The target is endolysin, with the sequence: MNNLKPGSAFHKLCEESEGNYLTAYPDPASPLGKALRRANIRVTGYTSLPGWQKLSGAPWTIGIGHTGSVDGKPVAPGMTITKEKSYALLDQDAATAARAVNKSVVVPLNQNQFDALVDFTFNLGVGNFQSSTLLKKLNARDYRGAAEEFLRWNRAGGEVLPGLTKRRKAERSLFLS

The starting minibinder is: MERFIASLLSSPGEPPSKTSEEFKELFKRSYERLRKKYEAGGGEAGLTPREQNAFRLMRRLLRQNGLGLLELFA

Predicted structure:
Amino acid sequence: MNNLKPGSAFHKLCEESEGNYLTAYPDPASPLGKALRRANIRVTGYTSLPGWQKLSGAPWTIGIGHTGSVDGKPVAPGMTITKEKSYALLDQDAATAARAVNKSVVVPLNQNQFDALVDFTFNLGVGNFQSSTLLKKLNARDYRGAAEEFLRWNRAGGEVLPGLTKRRKAERSLFLS
Amino acid sequence: MERFIASLLSSPGEPPSKTSEEFKELFKRSYERLRKKYEAGGGEAGLTPREQNAFRLMRRLLRQNGLGLLELFA
């Protein structure tokens, strides 16, 4: 079993794929998000929309996709965090994925390989990781074969999604670096 | 809901259980239901752990913006 912790490469992968916003912003599919899009206002510029306070923006989001509490307080309009806090929240949000990687991989990992696998598991879910051919190949010490398996996890609802393909390529590149 | 959640991310080699249009319609309805439940329950605590996972994955799909899914919420 491995005993690593997510590092800066994991933070960079998530940040590049999901963004990192230090001031809370509304959900793009909320009533407020819909009104902002109709007005051609970016979700981060929500205060420019007259009457924005009367529209639900839930779930309000901060950092790298974080919608849970921040120091016991729900994410709400006007909340700000530091970049360091954003990464700490990401580490909390990815803790289950990181534990699953440490437990499930029975061959040695370096930090780059670990971080790539944590991003994969965080993005796709523990169940998908634990049942994957990627994990099977990795535990057979087929590191190169495992690296290629990242690229196959690029579909939702049967369709190839460009955002998933991009993320899988970045994970593979990190894993091989 | 459970089958939809399981189908959010397709495993390599598994045939899709729904057409692209069926997936998008179910995605929209499920997202709106979870968002309303989130709001009514005062946050993530208003969702079961399985619903929290599904909602989190769905939100990531929207943020990655490769799906055209945001247009469903025009």
């Amino acid at each position: 079993m491995n005993n690593l912790k997510p590092g800066s490469a994991f933070h960079k992968l998530c940040e590049e794929s999901e963004g990192n916003y230090l001031t809370a912003y509304p959900d793009p599919a909320s009533p407020l998000g819909k009104a902002l899009r109709r007005a051609n206002i970016r979700v981060t510029g929500y205060t420019s929309l007259p009457g924005w306070q009367k529209l639900s923006g839930a779930p309000w989001t901060i950092g790298i996709g974080h919608t849970g509490s921040v120091d016991g307080k729900p994410v709400a309009p006007g909340m700000t965090i530091t970049k360091e806090k954003s990464y700490a929240l990401l580490d909390q949000d990815a803790a289950t994925a990181a534990r699953a990687v440490n437990k499930s991989v029975v061959v040695p990992l370096n930090q780059n390989q670990f971080d790539a696998l944590v991003d994969f598991t965080f993005n796709l879910g523990v169940g998908n990781f634990q049942s994957s051919t990627l994990l099977k190949k990795l535990n057979a010490r087929d590191y190169r074969g495992a690296a290629e398996e990242f690229l196959r996890w690029n579909r939702a609802g049967g369709e190839v999604l460009p955002g998933l393909t991009k993320r899988r390529k970045a994970e593979r590149s990190l894993f091989l670096s | 809901m459970e089958r939809f959640i399981a189908s959010l991310l397709s495993s390599p080699g598994e045939p899709p259980s729904k057409t692209s249009e069926e997936f998008k319609e179910l995605f929209k309805r499920s997202y709106e239901r979870l968002r309303k439940k989130y709001e009514a329950g005062g946050g993530e605590a208003g969702l079961t752990p399985r619903e929290q996972n599904a909602f989190r994955l769905m939100r990531r799909l929207l943020r990655q913006n490769g799906l055209g899914l945001l247009e469903l919420f025009a």

All structures and binding outcomes here are computed predictions; none comes from a measurement.

The variant Y38A+G66K alters Y38 in binder helix 2, which rests on target P59 and hydrogen-bonds to the T67 backbone, and the binder's loop residue G66, which grazes target L161, P162 and G163. What is the predicted effect on binding?

None. Neither new residue keeps a steady contact, while binder R63 now meets target G65. The tyrosine seems dispensable in this setting. The starting design remains the parent, the best design so far, from which variants are made.

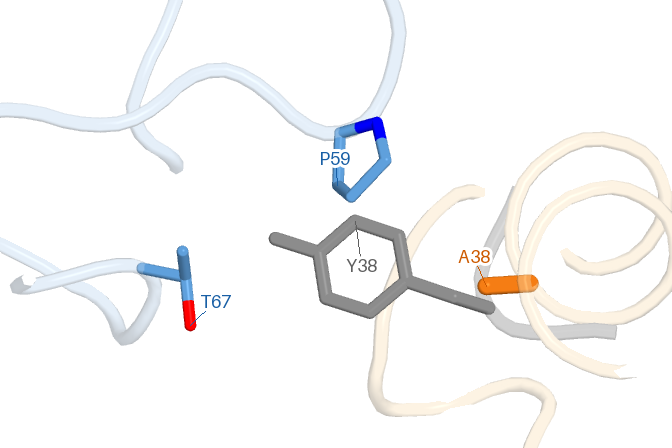
Y38A beside target P59 and T67, with the old side chain gray, the new one orange and target residues blue. The close-ups each come from a single predicted structure, whose polar contacts are dashed; the description keeps to bonds found in a majority of the models.

In binder helix 3, L61 lies against target L164, and Q64 hydrogen-bonds to target R167. Does L61Q+Q64N show higher predicted affinity than the parent?

No, it is comparable, and the parent stays. N64 keeps the bond to target R167, and Q61 bonds to the backbone of target N123. That polar contact may offset the lost hydrophobic packing.

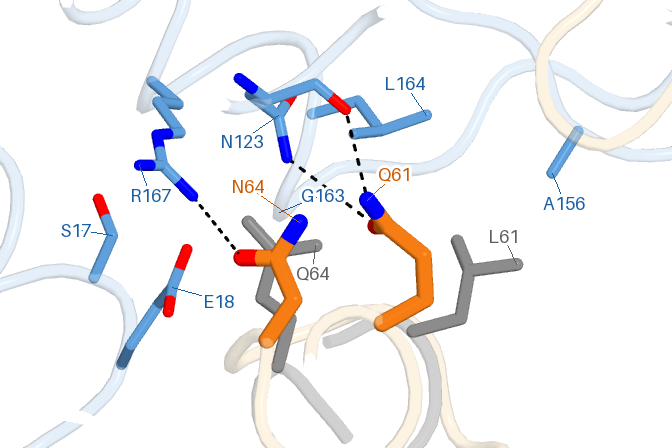
L61Q+Q64N near target N123, L164 and R167.

R35, in binder helix 2, lies against target S30 and P59 and hydrogen-bonds to the A58 backbone. The binder's terminal A74 bonds through its backbone to target R38. Is modelled binding worse or better with R35E+A74F?

Worse, so both swaps are dropped. F74 rests on target K34 and R37, but E35 brings a negative charge close to target D27. Repulsion is a plausible cause, though the swaps are not separated.

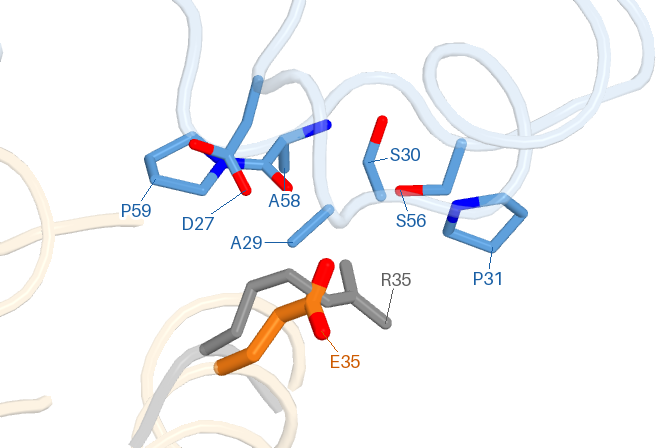
R35E near target D27, S30, A58 and P59.

K18N+S20G changes the binder's loop residue K18, which brushes target G157, and helix 2 residue S20, which touches and hydrogen-bonds to target E159. Does this variant retain, exceed or fall short of the parent's predicted binding?

It retains it, and the parent is kept. N18 still brushes target G157, while G20 hardly reaches target E159. The serine's hydrogen bond apparently contributes little.

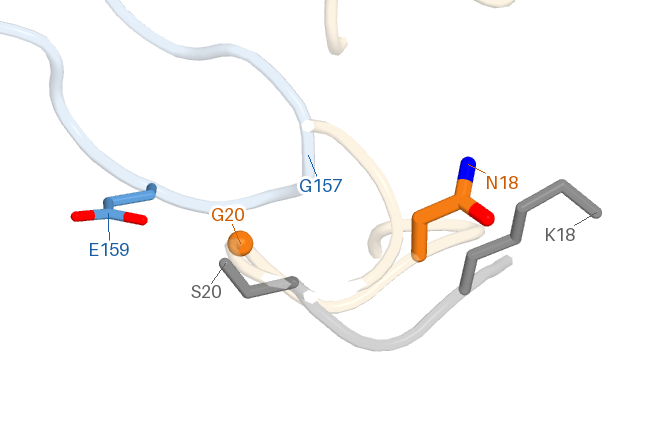
K18N+S20G beside target G157 and E159.

The binder's loop residues F4 and S17 make no lasting contact with the target. What verdict describes the predicted consequence of F4S+S17P?

Improvement, making this the new parent. The binder shifts on the target: S4 lightly touches target N128, W153 and R155 through G157, and P17 grazes target G157. Binder I5 gains packing against target L164, while binder L9, S10 and P12 lose contacts. Removing a bulky ring or stiffening the loop with proline may favor this new seating.

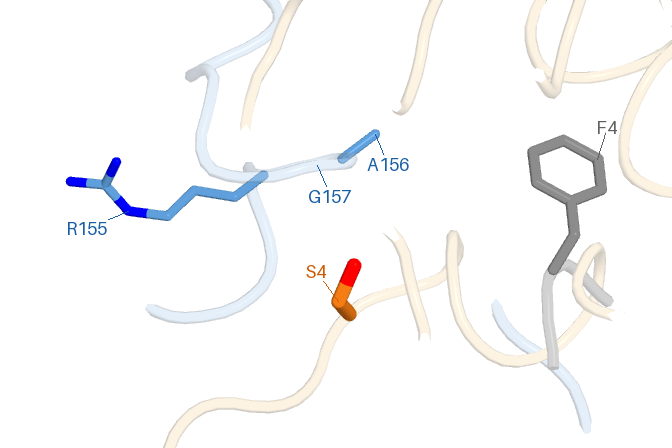
F4S near target R155, A156 and G157, with the old binder laid onto the new pose.

F23, in binder helix 2, covers target A156 and G157. The binder's loop residue N65 touches target L161 and hydrogen-bonds to the G163 backbone. Is F23M+N65H expected to enhance affinity?

No, predicted affinity is diminished, and the parent stands. M23 keeps the same partners and H65 bonds to target G163 backbone to backbone, but binder Q64 loses its bonds to target N123 and R167, and binder I5 leaves target L164. A flexible methionine may replace the flat ring poorly, or histidine may disturb its neighbor.

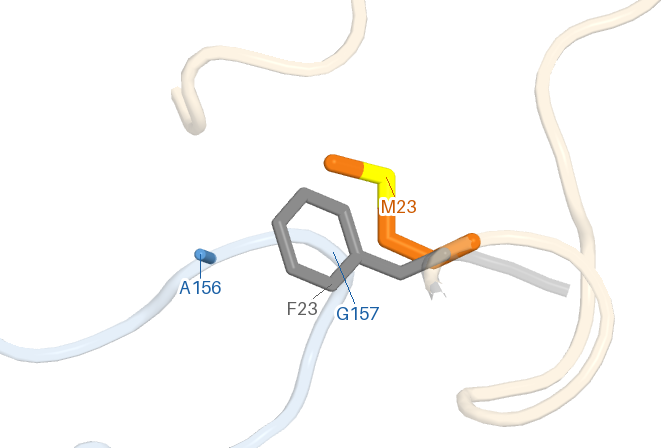
F23M against target A156 and G157.

Binder R35 still contacts target S30, P59 and the A58 backbone, while R63, in binder helix 3, forms a salt bridge with target E18. Does R35A+R63T make predicted binding worse or better?

Neither, so the parent is unchanged. A35 has no stable contact and T63 only skims target P28, but binder Y38 and E44 gain hydrogen bonds to target T67. Since losing R35 is tolerated, the earlier decline with R35E+A74F probably reflects the added acid or the terminal phenylalanine.

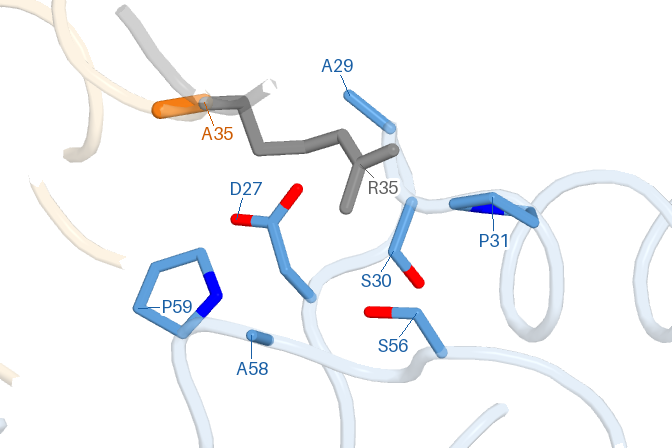
R35A near target S30, A58 and P59.

I5, in binder helix 1, nestles against target L124 and L164, while the binder's loop residue T19 grazes target G157. Does I5Q+T19Q match, exceed or fall short of the parent's computed binding?

It falls short and is set aside. Neither glutamine holds a contact, and the binder shifts position. The likelier cause is the loss of isoleucine, whose hydrophobic side chain suits the target's leucines better than an amide does.

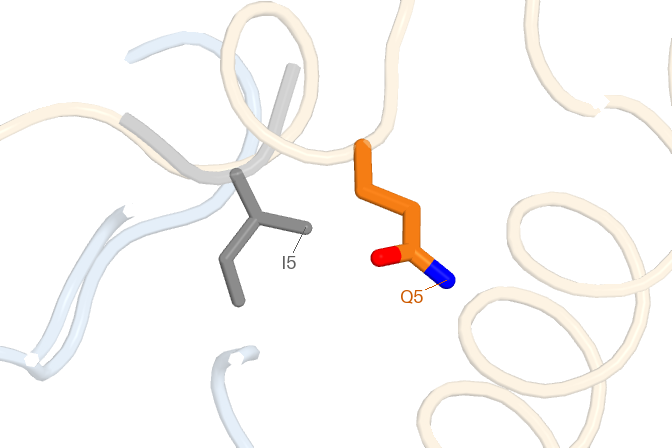
I5Q, with the old binder laid onto the new pose.

Binder S20 now bonds backbone to backbone with target G157 as well as engaging E159. The binder's loop residue L70 sits against target P28 and R37. What is predicted for binding with S20R+L70D?

Decline, so the parent stays. R20 touches target E159 but loses the serine's hydrogen bonds, and D70 finds no steady partner. Glycine was tolerated at position 20 in an earlier parent, so the lost leucine packing is a reasonable suspect, although arginine may contribute.

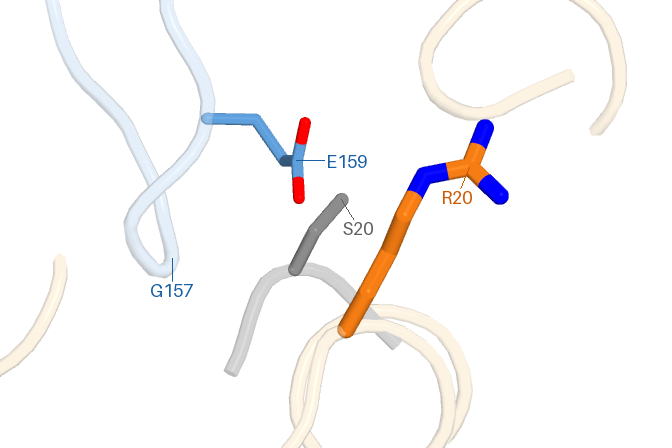
S20R beside target G157 and E159.

L62, in binder helix 3, just reaches target P28 and A29. F73, in the binder's terminal loop, rests on target A29 and bonds through its backbone to target R37. Does L62W+F73D enhance predicted affinity?

No, it is greatly diminished, and the variant is discarded. W62 settles against target P28, but binder L70 loses its hold there, and D73 merely brushes target R37. Trading an aromatic ring for a small acid probably loosens the binder's tail, which the tryptophan may also crowd.

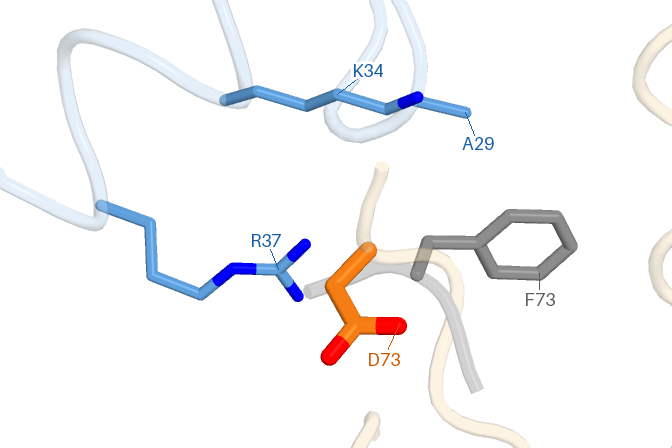
F73D near target A29, K34 and R37.

R60, in binder helix 3, lies against target E18 and F122 and hydrogen-bonds to the F122 backbone. Binder G66 has no steady contact in this parent. Is modelled binding worse or better with R60K+G66E?

Better, and both swaps carry forward. E66 hydrogen-bonds to the backbone of target G163. K60 touches target S17 and E18, though its positive charge sits near target R167. Elsewhere, binder S7 gains a bond to target N128 and binder Y38 to the target T67 backbone. The new hydrogen bonds may outweigh the repulsion.

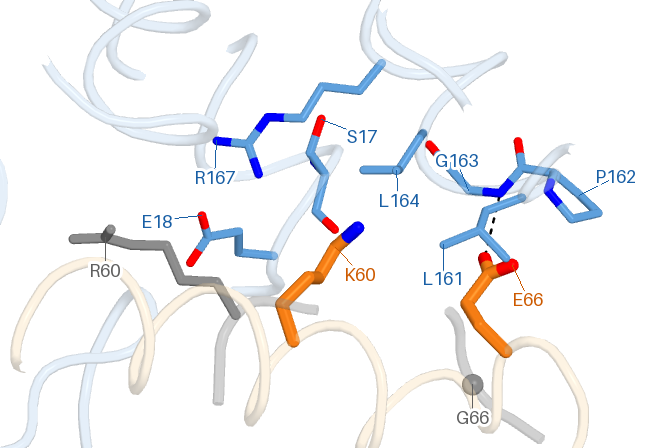
R60K+G66E near target S17, E18, G163 and R167.

E39, in binder helix 2, hydrogen-bonds to target S56 and touches A58, while binder F73 still holds target A29 and R37. Does E39Y+F73E retain, exceed or fall short of the new parent's predicted binding?

It falls far short and is dropped. Y39 lies against target A58 and bonds to its backbone, but E73 only grazes target K34. Both variants with an acid at position 73 fare much worse, which points to a need for the phenylalanine's packing, although each carries a second swap.

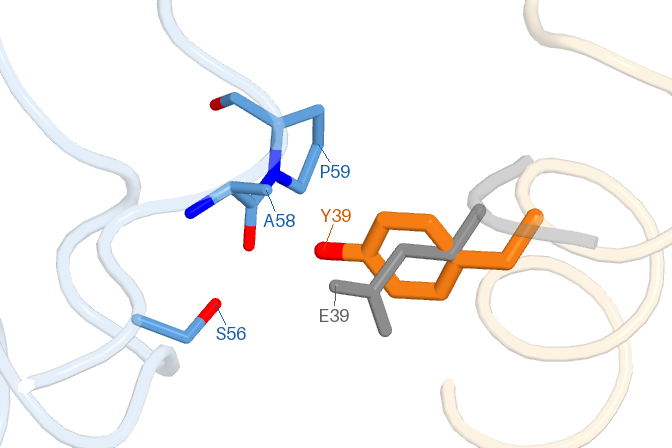
E39Y beside target S56, A58 and P59.

Binder R63 now leans on target Y25, and binder E66 bonds to the backbone of target G163. Which verdict sums up the predicted effect of R63L+E66Y?

Decline, leaving the parent in place. L63 keeps the contact with target Y25, while Y66 lies on target L161 and G163 without the hydrogen bond. Aromatic packing seems a poor substitute for that bond, though the leucine could share responsibility.

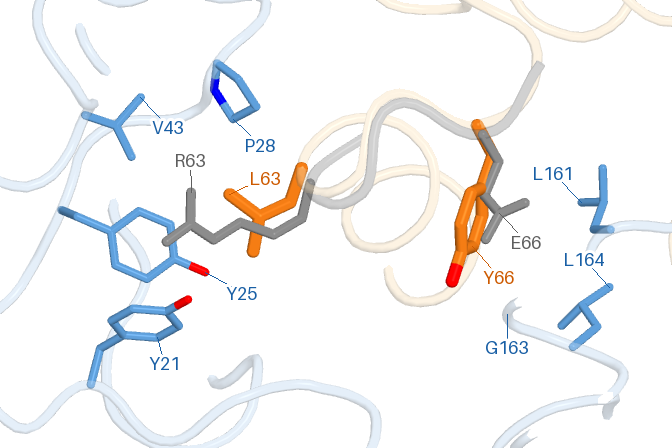
R63L+E66Y near target Y25, L161 and G163.

Binder S20 bonds backbone to backbone with target G157 and touches E159. Binder K60 sits against target S17 and E18, near the like charge of target R167. Does S20Y+K60Q show enhanced affinity in the predictions?

Yes, and it becomes the parent. Y20 preserves the serine's contacts, while Q60 touches target S17 and hydrogen-bonds to target N123 and R167. Nearby, binder N53, R56 and L61 gain contacts with target N123, E18 and L164, respectively. A neutral amide plausibly helps by replacing repulsion with hydrogen bonding, though the tyrosine's share is unknown.

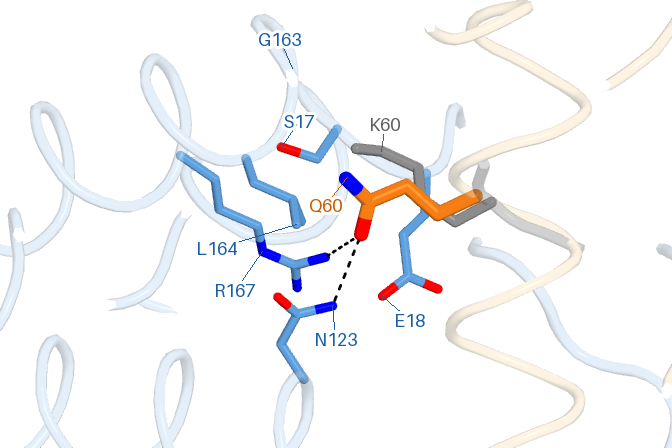
K60Q among target S17, E18, N123 and R167.

T19S+R35A alters binder T19, at the edge of target G157, and binder R35, still against target S30, P59 and the A58 backbone. Is binding expected to be worse or better?

Neither, and the parent is retained. S19 keeps the faint contact, while A35 holds none. As in the earlier variant with R35A, binder Y31 stops packing against target D27. The arginine again appears dispensable despite looking well engaged.

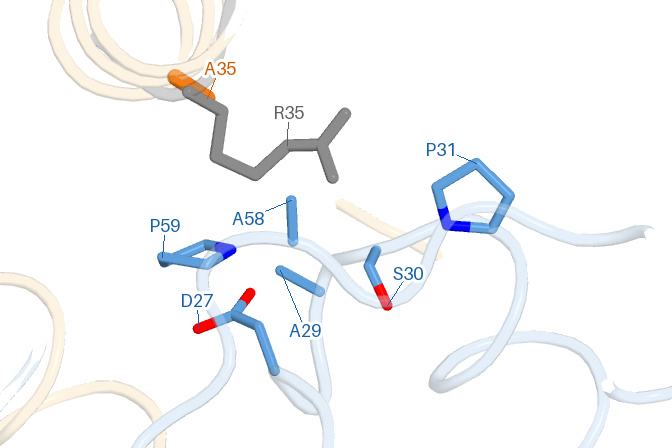
R35A near target D27, S30, A58 and P59.

L57, in binder helix 3, lightly touches target N123 and L164. Binder E66 now rests on target L161 and P162 while bonding to the G163 backbone. Does L57K+E66F keep, exceed or fall short of the parent's modelled binding?

It falls short and is not kept. F66 has no lasting contact. K57 presses against target N123, L124 and G125, while binder N53 loses its bonds to the backbone of target F122, N123 and G125. Lysine may displace that asparagine, and phenylalanine cannot supply the glutamate's hydrogen bond.

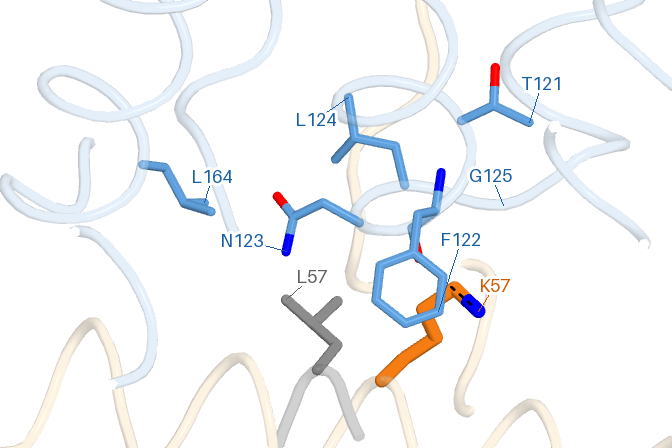
L57K near target N123, L124, G125 and L164.

Binder F23 lies on target A156, and binder L70 on target P28 and R37. What is the computed binding consequence of F23K+L70F?

Decline, so the parent holds. F70 keeps the leucine's partners. K23 forms a salt bridge with target E159 and bonds to the G157 backbone, yet binder I5 and Y20 lose their backbone bonds to target R155 and G157, and I5 leaves target L164. Both variants that replace F23 lose that I5 packing, suggesting that the ring helps seat this part of the binder.

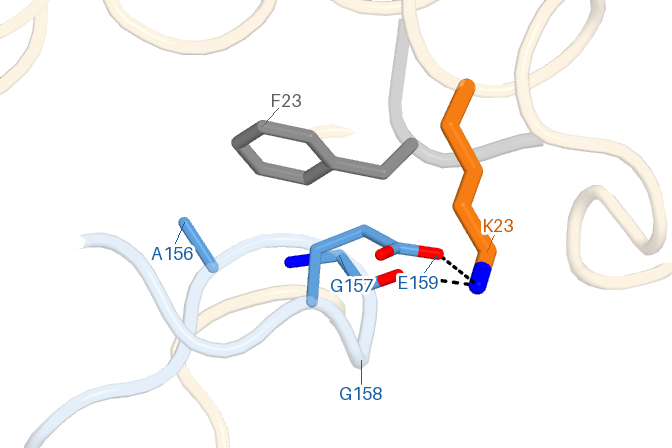
F23K beside target A156, G157 and E159.

The best design overall carries F4S+S17P+S20Y+R60Q+G66E and is predicted to bind far better than the start. Its sequence is: MERSIASLLSSPGEPPPKTYEEFKELFKRSYERLRKKYEAGGGEAGLTPREQNAFRLMRQLLRQNELGLLELFA

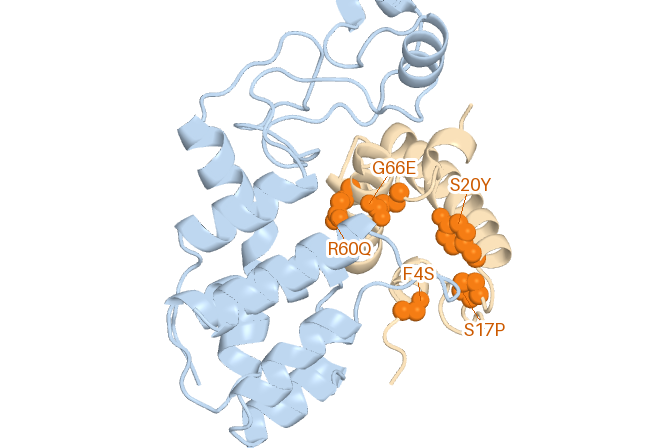
The final complex, with the target pale blue, the binder pale orange and side chains that differ from the start as orange spheres.

The predictions favor hydrophobic side chains at several binder positions: isoleucine at 5 against target A156 and L164, phenylalanine at 23 on target A156, leucine at 70 against target P28 and R37, and especially phenylalanine at 73 on target A29. Because the swaps come in pairs, each assignment is an inference.

Among polar contacts, they favor a neutral amide at binder position 60, bonding to target N123 and R167, and glutamate at 66, bonding to the backbone of target G163. The bonds from binder I5, Y20 and N53 to the target's backbone also look worth preserving. Binder position 20 can take small or aromatic residues, and position 35 tolerates alanine.

The predictions disfavor acids at binder positions 70 and 73, an acid at 35 near target D27, glutamine at 5, methionine or lysine at 23, lysine at 57, and aromatic rings in place of E66.